# Fitting a nanobody to the loops and strands of a cupin domain

The surface this nanobody covers is a patch of β-strand bordered by loops and a little helix. It offers aromatic rings, two adjacent prolines, exposed backbone and a few charges. It belongs to a cupin type-2 domain-containing protein from unclassified Betaproteobacteria.

Target sequence: MAKIVNTYDVPRLYSQNDGRFRYEAVKENVLGLKNICGEIVVYPPGSSGASHKHIGTEHLFYITEGRGTIYIDDQPQEVKAGDFIAVFDGERHWFKNHTQETFAFLELFAPVKYQSIWDNPDLK

Starting nanobody: EVQLQASGGGLVQAGGSLRLSCAASRSISNFYLSGWYRQAPGKQRELVASINDYGITVYPDSVKGRFAISRDNAENTVYLQMNSLKPEDTAVYYCNTFGRRHRLFWGQGTQVTVSS

The two are predicted to dock like this:
């Protein structure tokens, strides 16, 4: 049976170190999906994530709001609302919001079984 | 739809204190994350404090232990207490908040000048 959930009815979860927050809407216990997981992530002005990679999964990002920079193997690329970004198995990546506006995106992973490896595990 | 008024800036001697206020035009009880940022001439605007709706705060190392953010839902105001001020804290200070549907609202700046 199809399920519908609004992002803002999903609990907001906060990153511990940087003010980023997320809505983990694409999960089995929310939408019943078994092979895809994901979330909306919101980056306040000036925030950044930590560099990491995933083993055993591919990422799809869709930028929903604003502008920011993705770093893929430390090479920057500017991205904006409407952009799709594919990050493949083993590619290091992280985002930064250099702007004074909201930067937000949908992040999807498939398959759901994967390993995350952080360059600095204290910052994950 | 939400207006933020930052105030409380001024000139202060090094080692002194200031308290900045960010007053909202509507109830802040639905605000998810509020922050204070500063921008010195020729520099990028940078976060100096944030507080979420659970009361969890974040500070960069440059101000940790000297600055304290708080919120008062009854007054619809977010405060920044700045102690042990240094000349390098001189900047225009801006507040912001994330409201419903993570809409971001900025206040106008208030100047803080710390003389040696």
């Amino acid at each position: 049976m199809a399920k519908i959930v609004n992002t803002y009815d999903v609990p907001r979860l906060y990153s511990q170190n940087d003010g980023r927050f997320r809505y983990e809407a694409v999960k089995e216990n929310v939408l019943g999906l078994k092979n895809i997981c994901g979330e909306i992530v919101v980056y306040p002005p000036g925030s950044s994530g930590a560099s990491h990679k995933h083993i055993g999964t591919e990422h799809l990002f869709y930028i929903t709001e604003g502008r920011g920079t993705i770093y893929i193997d430390d090479q920057p690329q500017e991205v904006k609302a409407g952009d799709f970004i594919a990050v493949f198995d083993g590619e290091r990546h992280w985002f930064k919001n250099h702007t004074q506006e909201t930067f937000a995106f949908l992040e999807l992973f498939a398959p759901v079984k994967y390993q995350s490896i952080w360059d600095n595990p204290d910052l994950k | 739809e939400v207006q933020l008024q930052a105030s409380g800036g001024g000139l202060v001697q090094a080692g002194g204190s200031l308290r900045l206020s960010c007053a909202a035009s509507r109830s802040i009880s639905n605000f998810y994350l509020s922050g204070w940022y500063r921008q010195a001439p020729g520099k990028q605007r940078e976060l100096v404090a944030s507080i979420n709706d659970y009361g969890i705060t974040v500070y960069p190392d440059s101000v940790k232990g000297r600055f304290a953010i708080s919120r008062d839902n009854a007054e619809n105001t977010v405060y920044l207490q700045m102690n042990s001020l240094k000349p390098e804290d001189t900047a225009v200070y801006y507040c912001n908040t994330f409201g419903r549907r993570h809409r971001l609202f900025w206040g106008q700046g208030t100047q803080v000048t710390v003389s040696s």

All structures and binding outcomes here are computational estimates, and none has been measured. Residues are numbered sequentially along each chain, without an antibody numbering scheme.

At the start, the binder's CDR1 and CDR2 loops lie along the target from R12 to F21. CDR3 reaches from target Y8 across the strands to P44 and P45, while framework residues meet target P45 and Q100. Each mutant is built on, and compared with, the baseline, meaning the best design so far.

## CDR2 and the target's proline pair

What does N52K do in CDR2?

Result: It is predicted to destabilize the complex. Lysine keeps the asparagine's contact with target Y14 and adds a hydrogen bond to the S15 backbone, but binder Y54 and V58 lose touch with target Y14 and N17, respectively. The longer side chain may unsettle its neighbours.

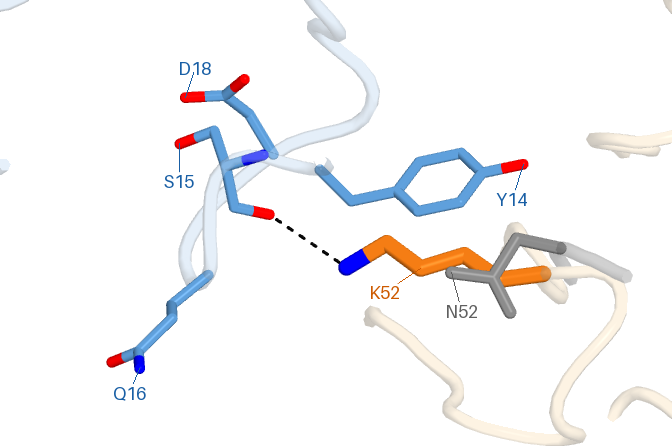
N52K beside target Y14 and S15, with the old side chain gray, the new one orange and target residues blue. In every panel, a dashed line is a polar contact in that particular model; a bond that most other predictions lack is treated as absent in the text.

How does Y32L/F98R/L104M, spanning CDR1 and CDR3, fare?

Result: It is predicted to be severely damaging. The original residues rest against target R12, F21 and the prolines, among others, but the mutant cannot be placed reliably. Putting a charge on the largely nonpolar patch under binder F98 is one plausible cause.

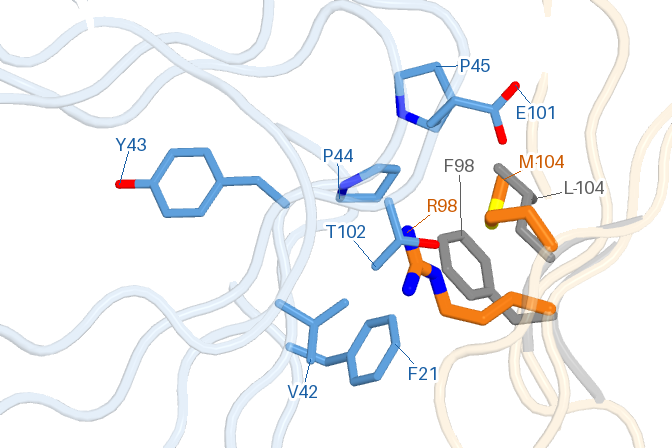
F98R and L104M laid onto the baseline pose near target F21, P44 and P45.

What about F98I/L104V at the same CDR3 positions?

Result: The pair is predicted to stabilize the complex and becomes the baseline. Where F98 touches target F21, P44, P45 and T102, isoleucine keeps only P44. V104 retains target P45 and E101 and adds T102.

Nearby, binder H102 trades its hydrogen bond to target Y8 for one to Y23, and binder Y32 replaces L33 against target F21. The smaller branched side chains may let the loops settle differently, though neither mutation can be credited alone.

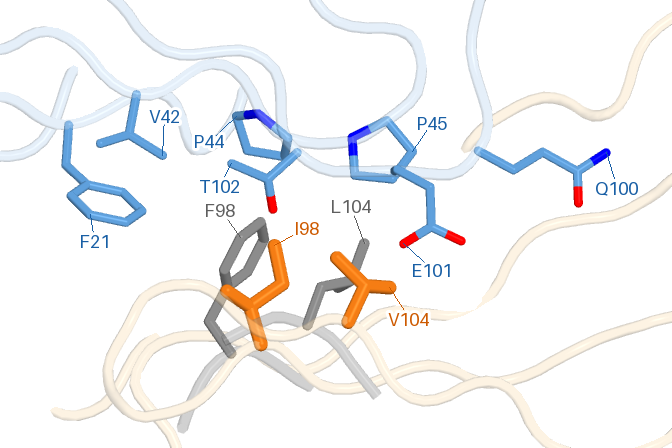
F98I and L104V beside target P44, P45, E101 and T102.

## Around target Y8, R12 and Y14

What happens when Y32R/R101V adds an arginine to CDR1 and removes one from CDR3?

Result: Strong destabilization is predicted. In the baseline, Y32 lies against target R12 and F21, and R101 against target Y8. The mutant has no dependable binding geometry, so repulsion between the new arginine and target R12 is only a possibility.

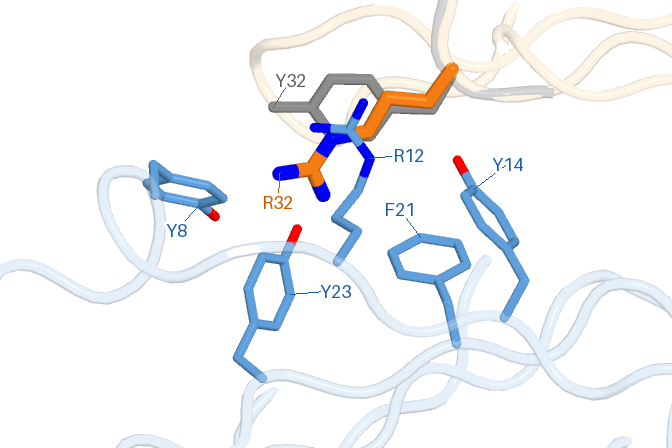
Y32R superimposed on the baseline pose near target R12, Y14 and F21.

How does N52D/R101L, which lowers the binder's net charge, compare?

Result: It is predicted to be deleterious. D52 still meets target Y14 and L101 still meets target Y8, like the residues they replace, so the contacts do not explain the loss.

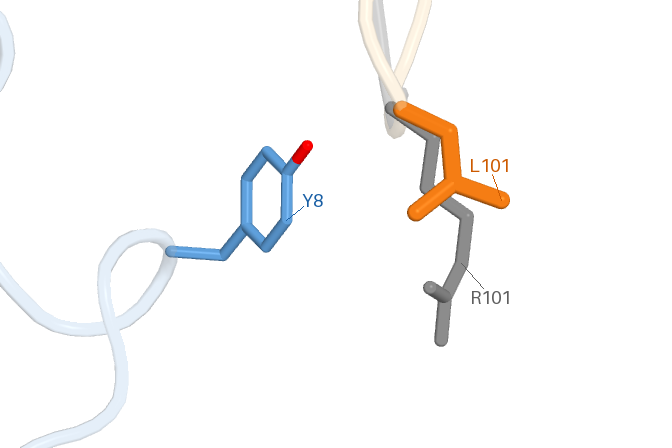
R101L next to target Y8.

What does Y32V/N52R/D53E do across CDR1 and CDR2?

Result: The combination is predicted to be damaging. V32 keeps the tyrosine's partners, while E53 retains the salt bridge to target R12 but loses the hydrogen bond to Y14. R52 reaches the target S15 backbone as binder Y54 leaves target Y14, echoing N52K. Binder R100 also approaches target R12, which may add repulsion.

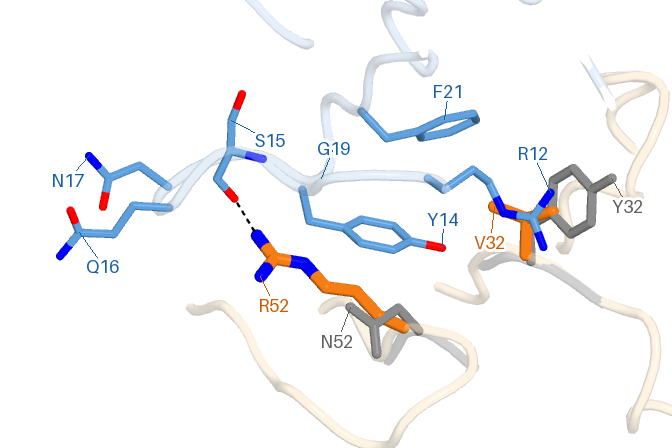
Y32V and N52R with target R12, Y14, S15 and F21.

## The strand face and its neighbouring loop

What is the effect of H102K alone in CDR3?

Result: It is predicted to destabilize the complex greatly, leaving no convincing placement. The histidine nestles among target Y8, F21, Y23, V42, E65 and T102, with side-chain hydrogen bonds to Y23 and E65. Lysine could in principle pair with E65, but probably cannot imitate a compact ring with two hydrogen-bonding nitrogens.

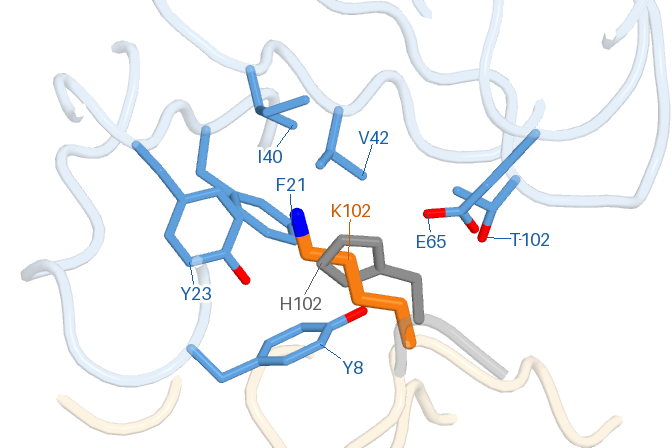
H102K laid onto the baseline pose among target F21, Y23, V42 and E65.

How do the aromatic rings of L33H/N52Y/V58F fare in CDR1 and CDR2?

Result: They are predicted to be highly deleterious. Y52 and F58 both gain contact with target G19, while H33 gives up the leucine's contact there. Binder Y32 also loses target F21 and its backbone hydrogen bond to Y14. The added bulk may win CDR2 contacts at the expense of CDR1's fit.

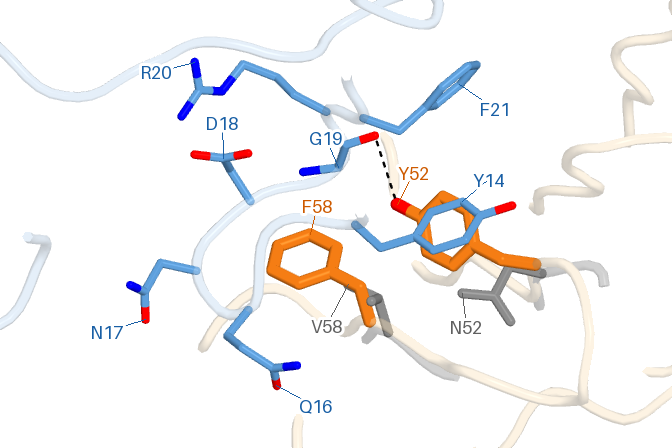
V58F and N52Y along target Y14, N17, D18 and G19.

What does the CDR1 mutation Y32L do on its own?

Result: It is predicted to be beneficial and joins the baseline. Leucine keeps the packing against target R12 and F21 and the backbone hydrogen bond to Y14. These unchanged contacts leave the gain unexplained, although a smaller nonpolar side chain may fit more easily. In hindsight, the CDR3 changes are the likelier problem in Y32L/F98R/L104M.

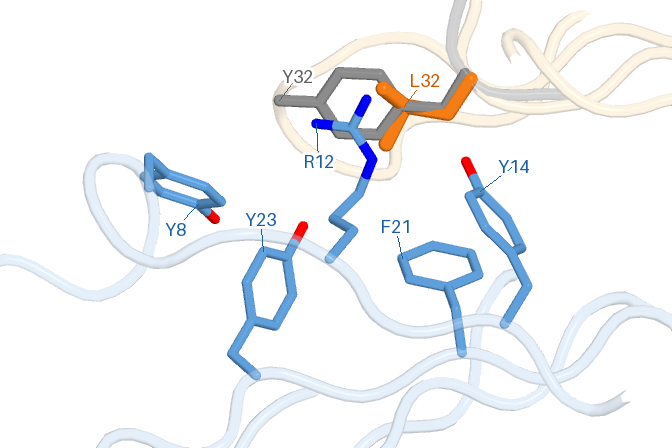
Y32L beside target R12, Y14 and F21.

What if L32Y/N52K/Y54K restores that tyrosine and puts two lysines in CDR2?

Result: The complex is predicted to be much less stable. Position 32 keeps its partners and K52 again bonds to the target S15 backbone, but K54 has no lasting contact to replace the ring's packing on target Y14. L32Y and N52K are each unfavorable in single comparisons, so Y54K's share is unclear.

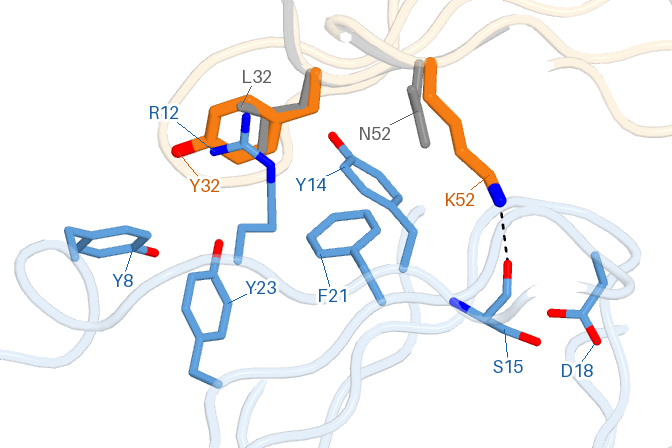
L32Y and N52K near target R12, Y14, S15 and F21.

How does the polar swap V58N affect CDR2?

Result: It is predicted to be neutral, and the baseline keeps valine. Asparagine stays against target D18 and exchanges packing on N17 for a hydrogen bond to its backbone, apparently an even trade on this polar loop.

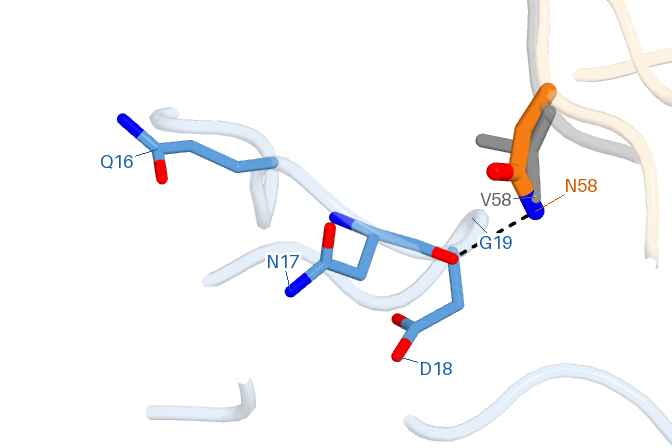
V58N beside target N17 and D18.

What happens when L32P puts a proline in CDR1?

Result: The mutation is predicted to be tolerated, without a gain, so leucine stays. Proline preserves the packing on target R12 and F21, though binder V58 slips off target D18. The backbone hydrogen bond to target Y14 also survives, which points to the binder's carbonyl, since proline has no backbone NH.

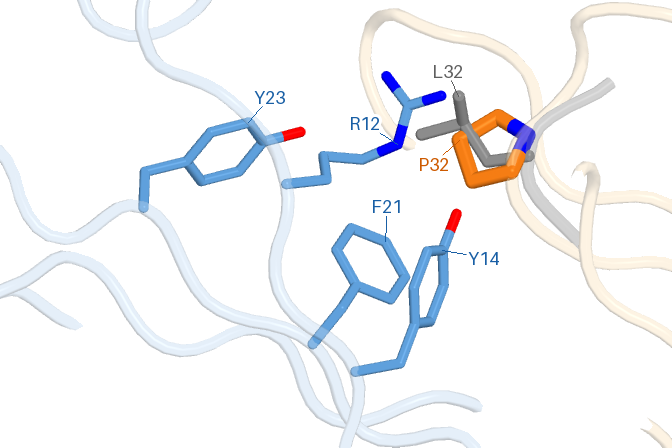
L32P with target R12, Y14 and F21.

How does R101L/H102Q, changing adjacent CDR3 residues, compare?

Result: It is predicted to be very damaging. No trustworthy pose shows what becomes of the contacts with target Y8 and the strands. Glutamine can form hydrogen bonds but lacks a ring, and H102K makes the histidine's loss a likely cause, though R101L may contribute.

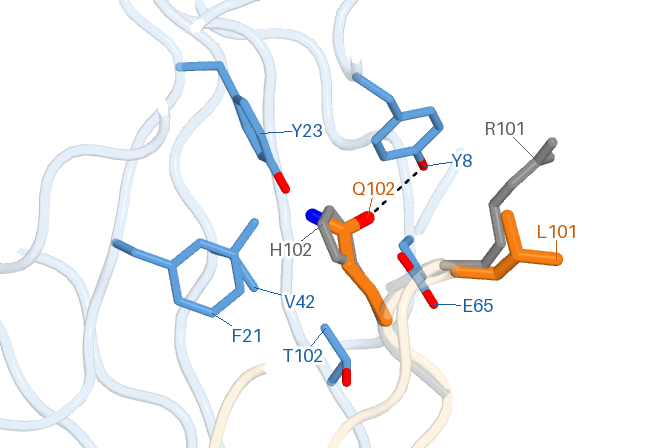
H102Q and R101L with target Y8, F21, Y23 and E65.

What follows when L32Q/Y54F makes CDR1 more polar and CDR2 less so?

Result: A large destabilization is predicted. Q32 gains a hydrogen bond to target Y23 but loses the leucine's packing on F21, while F54 still meets target Y14. Giving up nonpolar contact with F21 may be costly, but the missing hydroxyl at binder position 54 could matter too.

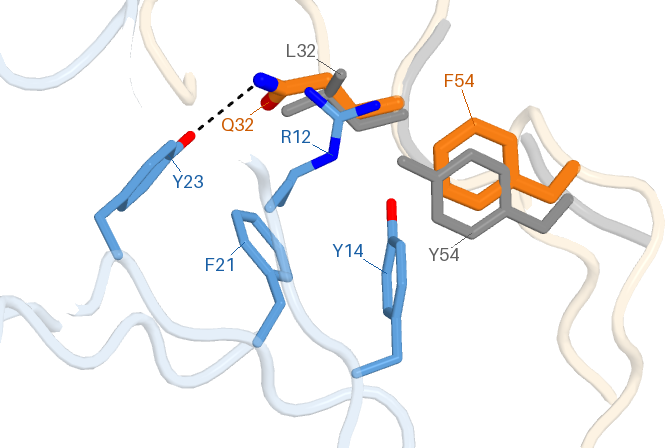
L32Q and Y54F near target Y14, F21 and Y23.

What does H102T/V104K do in CDR3?

Result: It is predicted to be strongly deleterious, and the binding geometry is uncertain. Threonine is probably too short to bridge target Y23 and E65 as histidine does. Lysine, despite nearby target E101, may be a poor replacement for valine against P45.

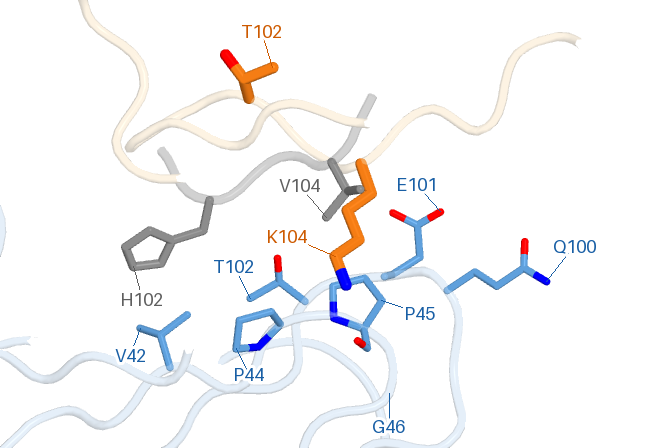
H102T and V104K superimposed on the baseline pose near target V42, P45, E101 and T102.

## From the rim to the strands

How does I28L/I56E/R103K, with one mutation in each CDR, fare?

Result: It is predicted to be advantageous, and all three mutations enter the baseline. Binder positions 28 and 103 make no persistent target contact before or after. I56 grazes target Q16, whereas E56 grazes Y14. Such faint contacts do not account for the gain, which might reflect loop shape or overall charge.

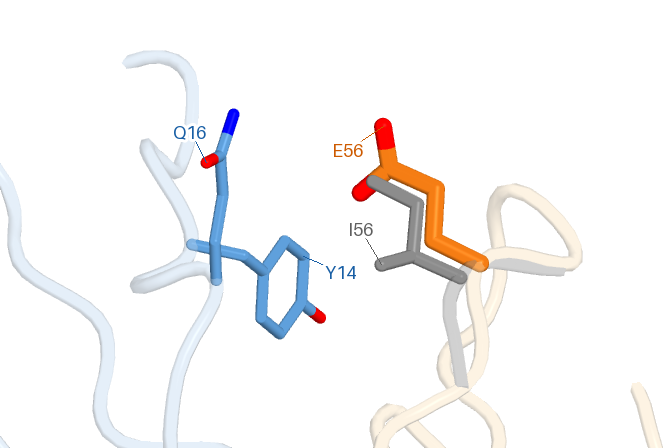
I56E near target Y14 and Q16.

What happens when D53Y replaces a CDR2 charge with a ring?

Result: The swap is predicted to be neutral, so aspartate remains. Tyrosine gives up the salt bridge to target R12 and the hydrogen bond to Y14, and leans on Y14 instead. Aromatic packing may offset the lost polar interactions.

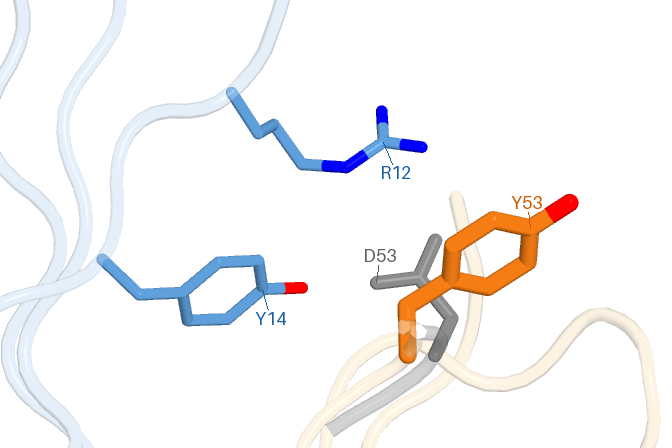
D53Y beside target R12 and Y14.

What does S50H/N52L/H102N do across CDR2 and CDR3?

Result: It is predicted to destabilize the complex substantially. N102 keeps the hydrogen bonds to target E65 and T102 but loses Y8, F21 and Y23. H50 covers target G19, which serine only brushes, and P44, while binder L33 shifts from those residues to target F21. L52 stays on target Y14. The lost aromatic contacts are a likely cause, though the L33 shift may add to it.

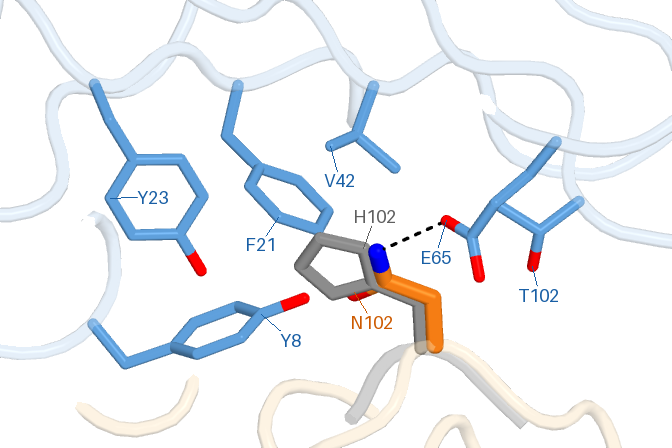
H102N among target Y8, F21, Y23 and E65.

## The interface as a whole

The best design carries I28L/Y32L/I56E/F98I/R103K/L104V. Its interface is modelled with confidence, and it is predicted to form a far more stable complex than the starting nanobody.

Final sequence: EVQLQASGGGLVQAGGSLRLSCAASRSLSNFLLSGWYRQAPGKQRELVASINDYGETVYPDSVKGRFAISRDNAENTVYLQMNSLKPEDTAVYYCNTIGRRHKVFWGQGTQVTVSS

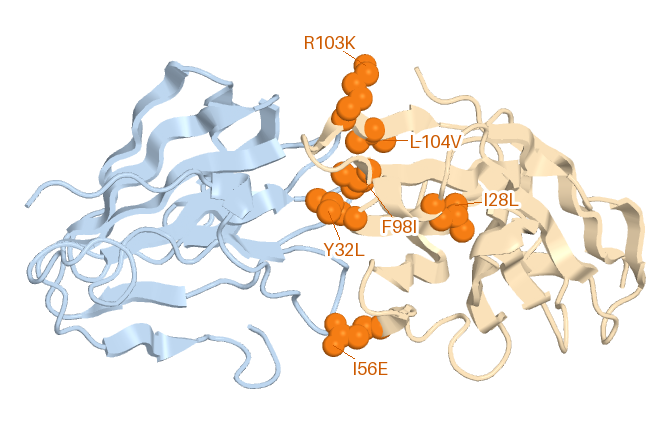
The whole final complex, with the target pale blue, the binder pale orange and side chains that differ from the start as orange spheres.

Above all, the predictions favor histidine at binder position 102, packed among the target's aromatic rings and hydrogen-bonded to Y23 and E65. Beside the target prolines, they prefer the compact, branched pair I98 and V104. Binder L33, Y37, R45 and W106 complete that side of the interface, although the framework residues are never varied.

Against target R12 and F21, they favor a modest nonpolar side chain at binder position 32, with leucine and proline about equal. Around target Y14, they support keeping binder N52. Binder Y54 there, and R101 on target Y8, also look worth keeping, though that evidence comes only from combined mutations. Binder position 53 accepts aspartate or tyrosine, and 58 accepts valine or asparagine.

The predictions argue against replacing binder H102, lengthening the side chain at 52 and, more tentatively, placing positive charge at 32, 54, 98 or 104. On this surface, an extra hydrogen bond is not expected to help when it comes at the cost of existing packing.